# A minibinder against RecO, edit by edit

The target was the DNA repair protein RecO from *Streptococcus thermophilus*.

Target sequence: MQKLESRGVILFNRNYRENDKLVKIFTKQAGKRMFFVRGGGSGKLSAVIQPLNIAEFMMTVNDEGLSFIEDYSQAESFKEITSDIFKLSYATYLAALTDAAIADGVVDAELFAFLEKTLVLMEEGLDYEILTNIFEIQVLDRFGVRLNFHECVFCHRVGLPFDFSYKFSGLLCPNHYEEDERRSHLDPNVPYLLDRFQGLSFEELRSISVKDEMKRKLRQFIDELYDNYVGIHLKSKKFIDNLNSWGHIMSKEDNAD

Starting binder: MKPIIKAVDGGEDLSSYIIDKYQKAQLLKFFKKRNLVIEIDDSGPDGESTVTISKKYSKEQRKFLADLLDMMFGDDPEED

Structure prediction before any mutation:
């Protein structure tokens, strides 16, 4: 049992018993943990424990079993994110992806800073689709997936029109396309952008602009990478995948009326 | 307080979710802004409401709304 203060992001919460909550918080100093919040449905902590909120939490951390929130300060809610169904869906996905990417109790201050900055930039109005793609590429190593988007897997040359090979888990330059008859046949700009995404600091994220056609290609390939190498299935991602198909139908007065 | 998950064929077994007052406020804001209808029962314990997808929606609309509510208020971020 250890008492400490840490910045934390609410990843999700769930009802527990009649008026309590279990709350998954990613903390900068104590890692990701499940917290018990008595009276979390209606008490003094009920507002701050809503998903995607950030605050400085005063907590009691247990290495085994549930931890507890004592108090908080400097709470921030993302009003633009939480009022926009697209931004909310993408931010919820980032939180769920973070939860999946690291084990409970593991301290990862760099991932914490990256998640926090990504949410802040999304709140400011940067392209949430591209921000999400960058996050997805950078978090792959937390799933044990380390892909080299910089050079050919055979000859190590750089700066060529690369394709991707699942057989070799890497890039093929034109001299080596024939090494995998089932290579991806990517637009070469896709691996080029993923190389850039993999190397970006979040301070470099401002004013990113990618055309819609390229965004679709990035989304498709990143989805394939996750299906092949990670294999997680998140409710928020499922909703995002369906959102472009049905979102506008649900946004207007009943079609029959 | 376990949600009964499923919008099934014909819409008979609609999903219901127990939500707190902040989740209710967020949900009402989304639905009001888009002129969508949802059924809310406030008769439960203090600070809790039960939300149910309206039966007036088509099968496809109910599936979309069920996925939305599950994303927002479900117990587990991962799919079953």
């Amino acid at each position: 049992m250890q008492k400490l203060e840490s910045r934390g992001v609410i990843l999700f919460n769930r009802n527990y018993r009649e008026n309590d909550k279990l709350v998954k918080i990613f903390t900068k100093q104590a890692g990701k943990r499940m917290f018990f919040v008595r009276g979390g449905g209606s008490g003094k902590l009920s507002a701050v424990i809503q998903p995607l909120n950030i605050a400085e939490f005063m907590m009691t951390v247990n290495d085994e079993g549930l931890s507890f929130i004592e108090d908080y300060s400097q709470a921030e809610s993302f009003k633009e994110i939480t009022s926009d169904i697209f931004k909310l869906s993408y931010a919820t996905y980032l939180a769920a992806l973070t939860d999946a990417a690291i084990a409970d109790g593991v301290v990862d201050a760099e991932l914490f800073a990256f998640l926090e900055k990504t949410l802040v930039l999304m709140e400011e109005g940067l392209d949430y689709e591209i921000l999400t793609n960058i996050f997805e590429i950078q978090v792959l190593d937390r799933f044990g997936v380390r892909l080299n988007f910089h050079e050919c897997v055979f000859c190590h040359r750089v700066g060529l029109p690369f394709d991707f090979s699942y057989k070799f888990s890497g890039l093929l330059c034109p001299n080596h396309y024939e090494e995998d008859e089932r290579r991806s046949h990517l637009d070469p700009n896709v691996p080029y952008l993923l190389d850039r995404f993999q190397g970006l600091s979040f301070e470099e994220l401002r004013s990113i602009s990618v055309k819609d056609e390229m965004k679709r290609k990035l989304r498709q390939f990143i989805d394939e990478l996750y299906d092949n190498y990670v294999g997680i299935h998140l409710k928020s991602k499922k909703f995002i995948d369906n959102l472009n198909s049905w979102g506008h139908i649900m946004s207007k007065e009943d079609n029959a009326d | 307080m376990k949600p009964i998950i499923k919008a099934v064929d014909g819409g008979e077994d609609l999903s219901s979710y127990i939500i707190d007052k902040y989740q209710k406020a967020q949900l009402l804001k989304f639905f009001k802004k888009r002129n969508l209808v949802i059924e809310i029962d406030d008769s439960g314990p203090d600070g809790e409401s039960t939300v149910t997808i309206s039966k007036k929606y088509s099968k496809e609309q109910r599936k979309f709304l069920a996925d939305l509510l599950d994303m927002m208020f479900g117990d587990d971020p991962e799919e079953d």

All structures and outcomes here are a structural model's predictions, plausible but untested by experiment.

## The binder's tail and the approach to its first helix

The first edit, P77Y, replaced a tail proline that touched RecO's F12 and A96 and shared a backbone hydrogen bond with its K235. It was predicted to be harmless. The tyrosine hydrogen-bonded to RecO's D99, but neighbouring backbone bonds were lost, perhaps cancelling the gain. The starting design remained the parent, meaning the best design so far.

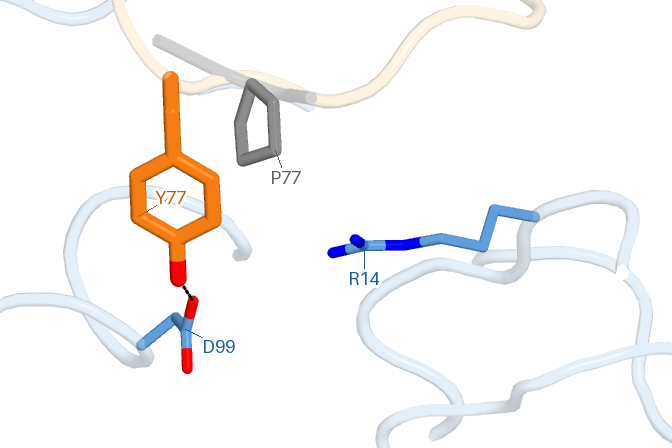
P77Y near RecO's R14 and D99, with the old binder laid onto the new pose (old side chain gray, new orange, target residues blue). Throughout, dashed lines are the polar contacts of just the one model drawn; the discussion ignores those that don't recur across predictions.

D20E lengthened a loop aspartate that formed a salt bridge with RecO's K21, hydrogen-bonded to its Q50 and touched its G41. The prediction was very harmful, with no reliable placement of the binder. Since the charge was unchanged, reach probably mattered.

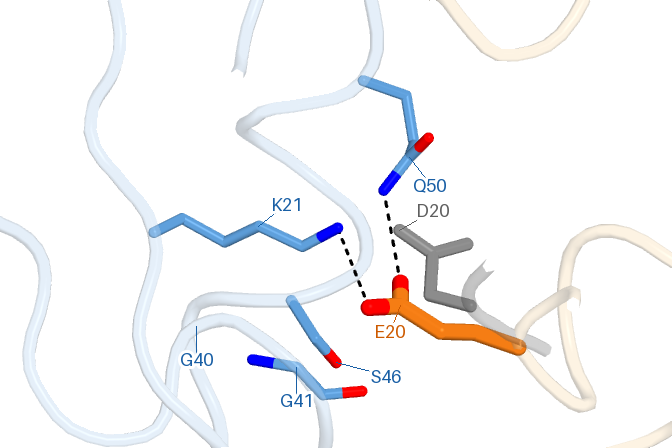
D20E beside RecO's K21, G41 and Q50.

P77N+E78I changed the tail proline and the glutamate resting on RecO's L234. The pair came out as neutral. The asparagine added hydrogen bonds to RecO's S236, while the isoleucine only grazed the target, possibly an even trade.

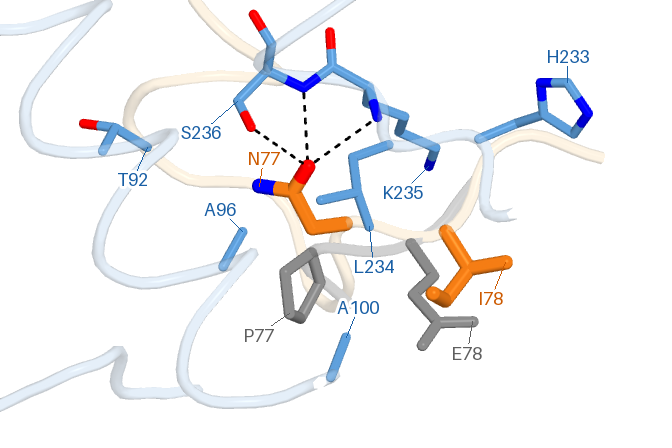
P77N+E78I near RecO's A96, L234, K235 and S236.

## The two helices and the tail

In Y22K+G74I, the original first-helix tyrosine lay against RecO's S46, A47 and Q50, while the loop glycine skimmed its N13. This variant was predicted to be very harmful and had no dependable pose. Losing either the ring's packing or the glycine's flexibility could have been responsible.

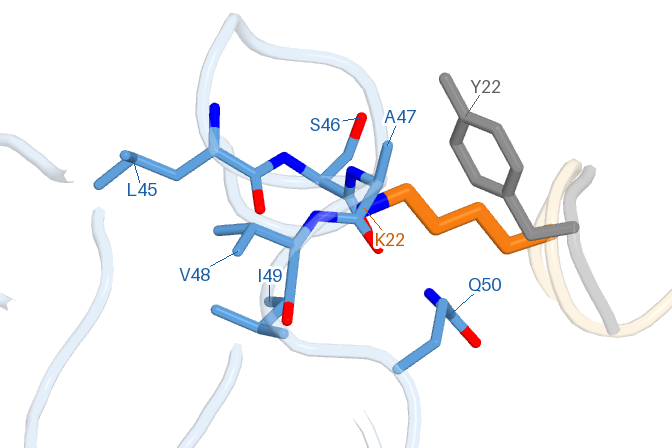
Y22K laid onto the earlier pose, near RecO's S46, A47 and Q50.

M71S shortened a second-helix methionine nestled among RecO's S89, T92, S236 and F239. The model found it harmful. The serine hydrogen-bonded to RecO's N242, the binder shifted, and its distant I18 and D20 lost hydrogen bonds. Methionine's long, nonpolar side chain probably helped hold the binder in register.

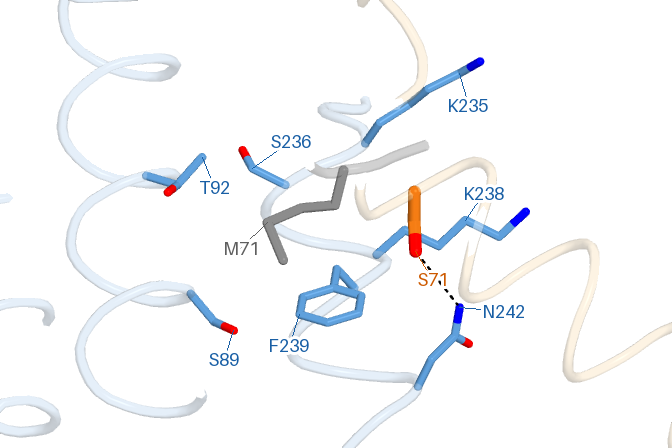
M71S among RecO's S89, T92, F239 and N242.

Q23A+L68I altered a first-helix glutamine that brushed RecO's N13, K21 and Q50, and a second-helix leucine packed against its I85 and F239. Together they were predicted to be very harmful, leaving the binder's position uncertain. Isoleucine branches nearer the backbone and may have fitted poorly, though either edit could have contributed.

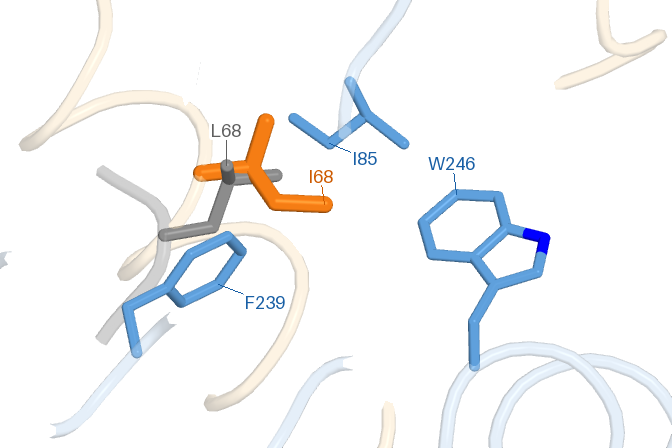
L68I near RecO's I85, F239 and W246.

L68E+D70A replaced that leucine and a nearby aspartate salt-bridged to RecO's K235. The computed effect was very harmful, and no convincing complex emerged. Likely causes were a charge pressed against a hydrophobic patch, the missing salt bridge, or both.

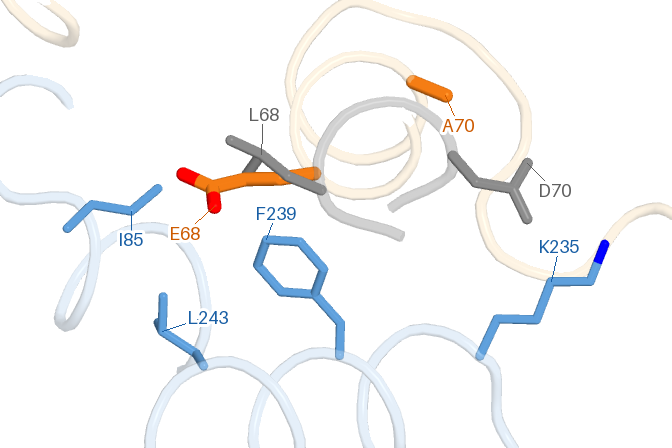
L68E+D70A beside RecO's I85, K235 and F239.

P77M exchanged the proline on RecO's F12 and A96 for a flexible side chain. It appeared harmless, although the methionine made little contact, suggesting that proline's packing was dispensable.

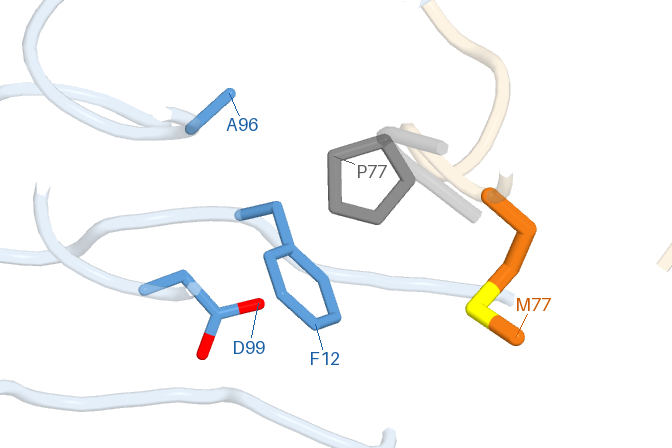
P77M near RecO's F12, A96 and D99.

E78Y replaced the tail glutamate that leaned on RecO's L234. Predicted to be helpful, this variant became the parent. The tyrosine kept that contact and added packing and hydrogen bonds with RecO's D99 and A100, the latter through the target's backbone. A neutral ring with a hydrogen-bond donor probably suited this acidic spot better than another negative charge.

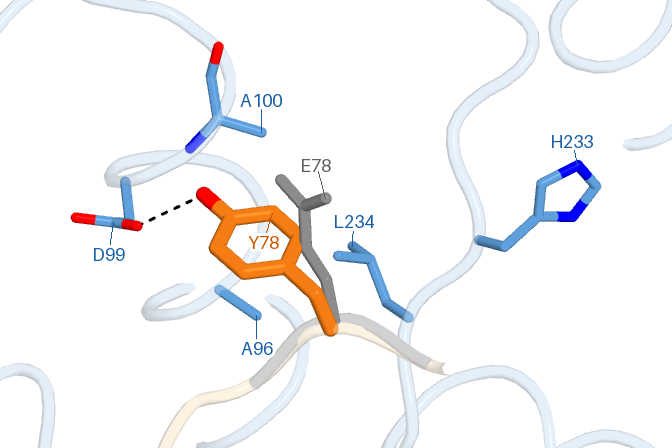
E78Y beside RecO's D99, A100 and L234.

F64Y added a hydroxyl to a second-helix ring lying against RecO's F239, W246 and M250. The edit was predicted to be harmless and was not kept. The tyrosine met RecO's N242, S245, W246 and I249, apparently an equivalent resting place.

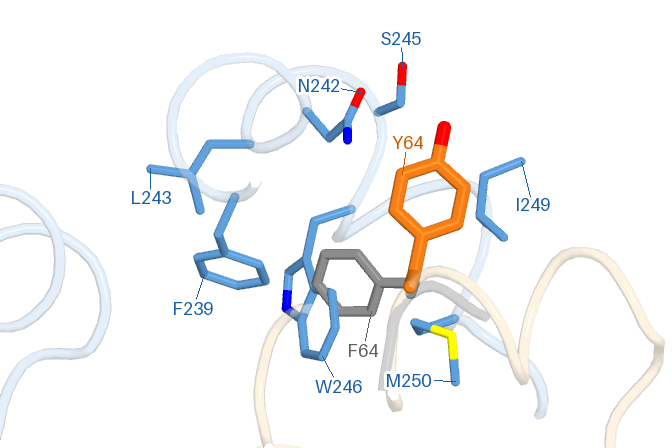
F64Y among RecO's F239, N242, W246 and I249.

## The middle loop and the helical face

D46Y changed a loop aspartate that had no lasting contact with the target. The prediction was helpful, and the edit joined E78Y in the parent. The tyrosine lay against RecO's E18 and N19 and hydrogen-bonded to the former. It probably extended the interface while removing a negative charge near that glutamate.

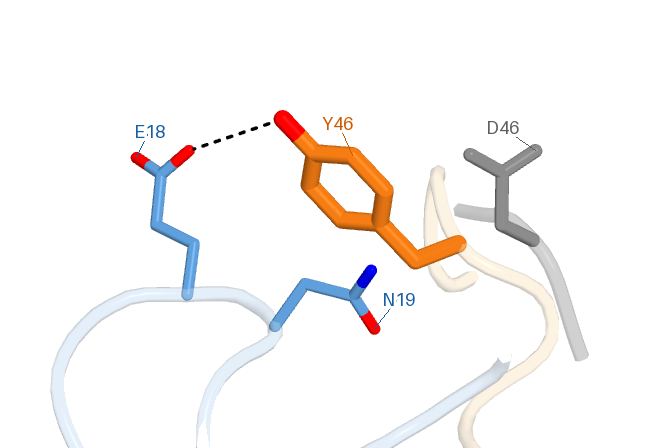
D46Y beside RecO's E18 and N19.

E48Y+L68F replaced an unengaged loop glutamate and the leucine on RecO's I85 and F239. The modelled effect was neutral, so the parent stood. The phenylalanine kept the leucine's partners, and the tyrosine reached RecO's N19 and G41. Extra contacts evidently did not guarantee a gain.

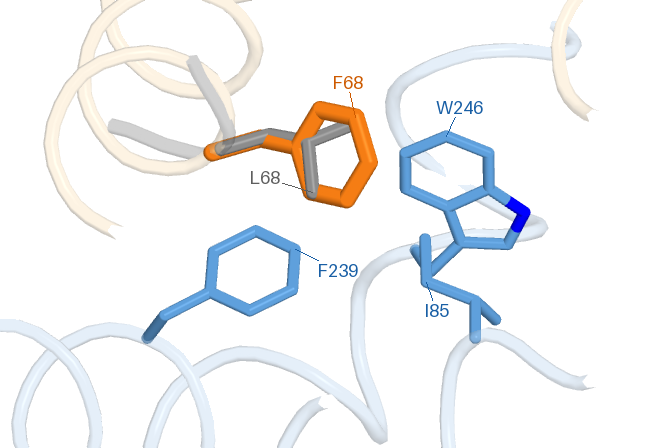
L68F near RecO's I85, F239 and W246.

M1I+L68I altered the same leucine and the binder's first residue, which only grazed RecO's R17. The pair was predicted to be harmful. The binder's I1 found no stable partner, while its I68 retained RecO's F239 but lost I85. This again cast suspicion on isoleucine at position 68, without isolating it.

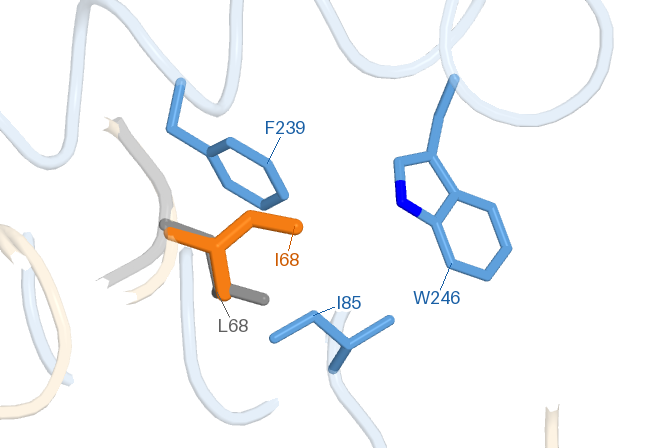
L68I beside RecO's I85, F239 and W246.

## Around the first helix and along the tail

Y22F removed the hydroxyl from the ring on RecO's S46, A47 and Q50. Harmless in the model, it was not carried forward. Phenylalanine preserved those contacts, suggesting that the ring did the work.

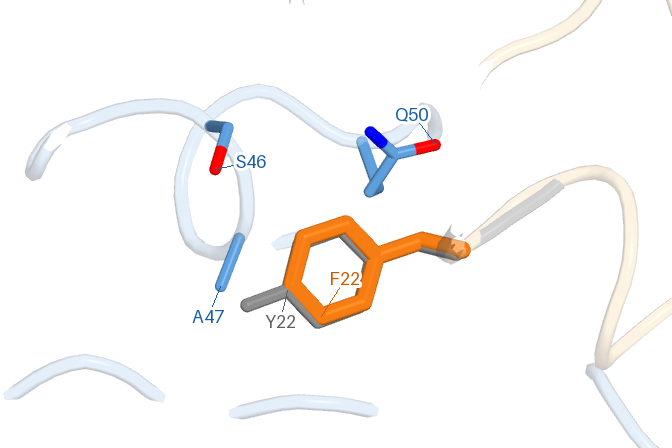
Y22F against RecO's S46, A47 and Q50.

D20N neutralized the aspartate bonded to RecO's K21 and Q50. This was predicted to be very harmful. The asparagine scarcely engaged either, and the backbone bond from the binder's I18 to RecO's N15 disappeared. Taken with D20E, this implied that the site needed both negative charge and a short side chain.

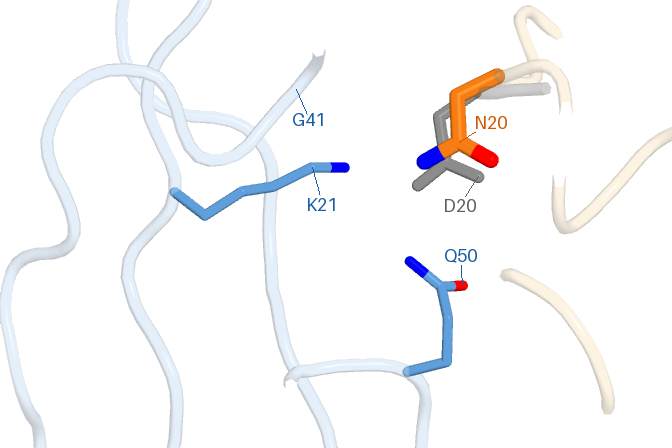
D20N near RecO's K21, G41 and Q50.

E79Y replaced a tail glutamate that lay along RecO's H233, L234 and K235 and formed a salt bridge with its K238. The prediction was harmless, leaving the parent unchanged. The tyrosine gave up the bridge but kept the packing and a backbone bond to RecO's H233, so charge seemed secondary here.

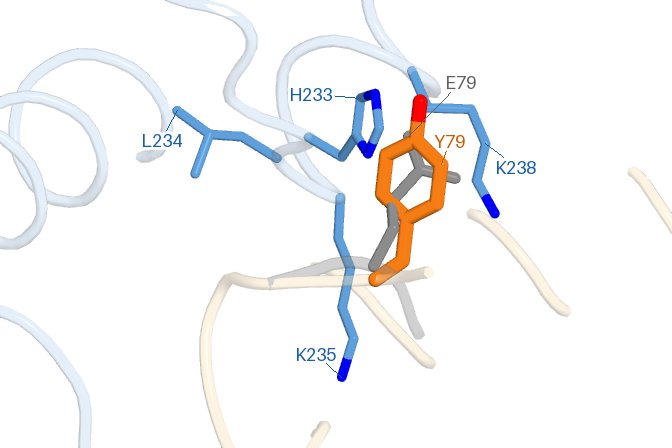
E79Y alongside RecO's H233, L234, K235 and K238.

F30V+S58V changed a first-helix phenylalanine covering RecO's T82 through I85 and L88, plus a loop serine without a steady partner. The pair was predicted to be helpful, and both edits entered the parent. The binder's V30 touched RecO's S83 and I85, while V58 stayed unengaged. Nearby, the binder's K33 gained a salt bridge to RecO's D84, and its R34 reached RecO's F86. A smaller residue at position 30 may have let the helix settle differently, but neither edit was tested alone.

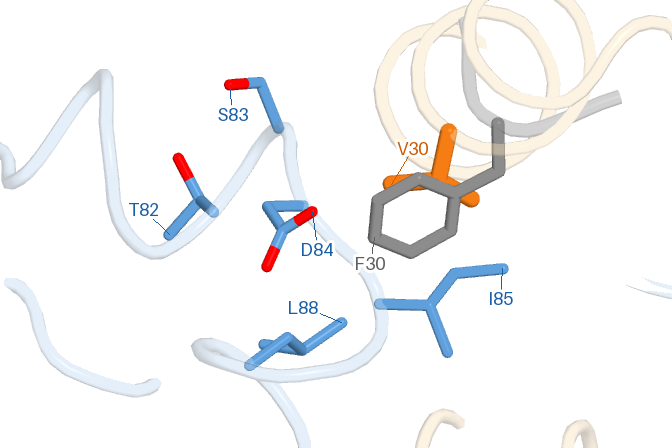
F30V near RecO's S83, D84 and I85.

N35H+Y78Q replaced a loop asparagine with no regular target contact and the tyrosine bonded to RecO's D99 and A100. The model judged this very harmful. The histidine stayed unengaged, the glutamine kept only RecO's L234, and several first-helix contacts vanished. Given the earlier E78Y result, losing the tyrosine was the likelier cause.

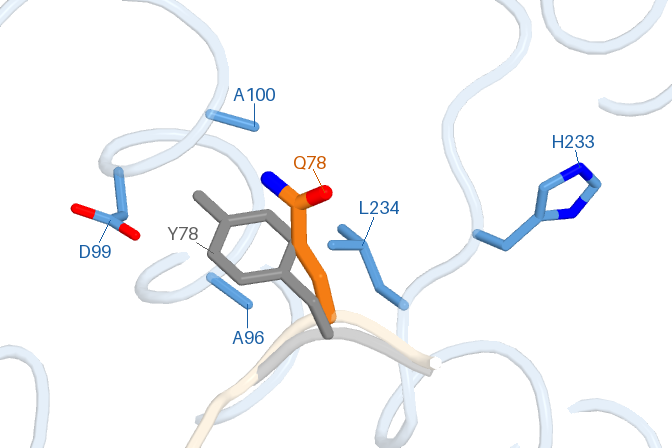
Y78Q beside RecO's D99, A100 and L234.

## The whole interface

The best design carried F30V+D46Y+S58V+E78Y. It was predicted to be far better than the start, with a confidently modelled interface.

Final binder: MKPIIKAVDGGEDLSSYIIDKYQKAQLLKVFKKRNLVIEIDDSGPYGESTVTISKKYVKEQRKFLADLLDMMFGDDPYED

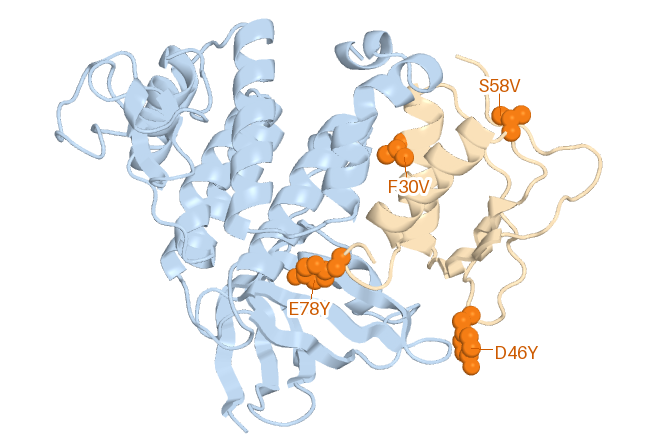
The final complex, with RecO pale blue, the binder pale orange and the side chains changed by F30V+D46Y+S58V+E78Y as orange spheres.

The predictions favored aspartate at binder position 20, facing RecO's K21 and Q50, and a long nonpolar side chain such as methionine at 71. They also favored tyrosines at 46 and 78, where a ring could pack while its hydroxyl bonded to RecO's acidic E18 or D99. Either phenylalanine or tyrosine served at binder positions 22 and 64. Position 68 suited leucine and, in a paired edit, tolerated phenylalanine. Valines at 30 and 58 were favored together, while tail positions 77 and 79 were permissive.

The predictions argued against lengthening or neutralizing the binder's D20 and against shrinking its M71 to serine. Less certainly, because the evidence came from paired edits, they disfavored lysine at 22, glutamate or isoleucine at 68, and glutamine in place of tyrosine at 78.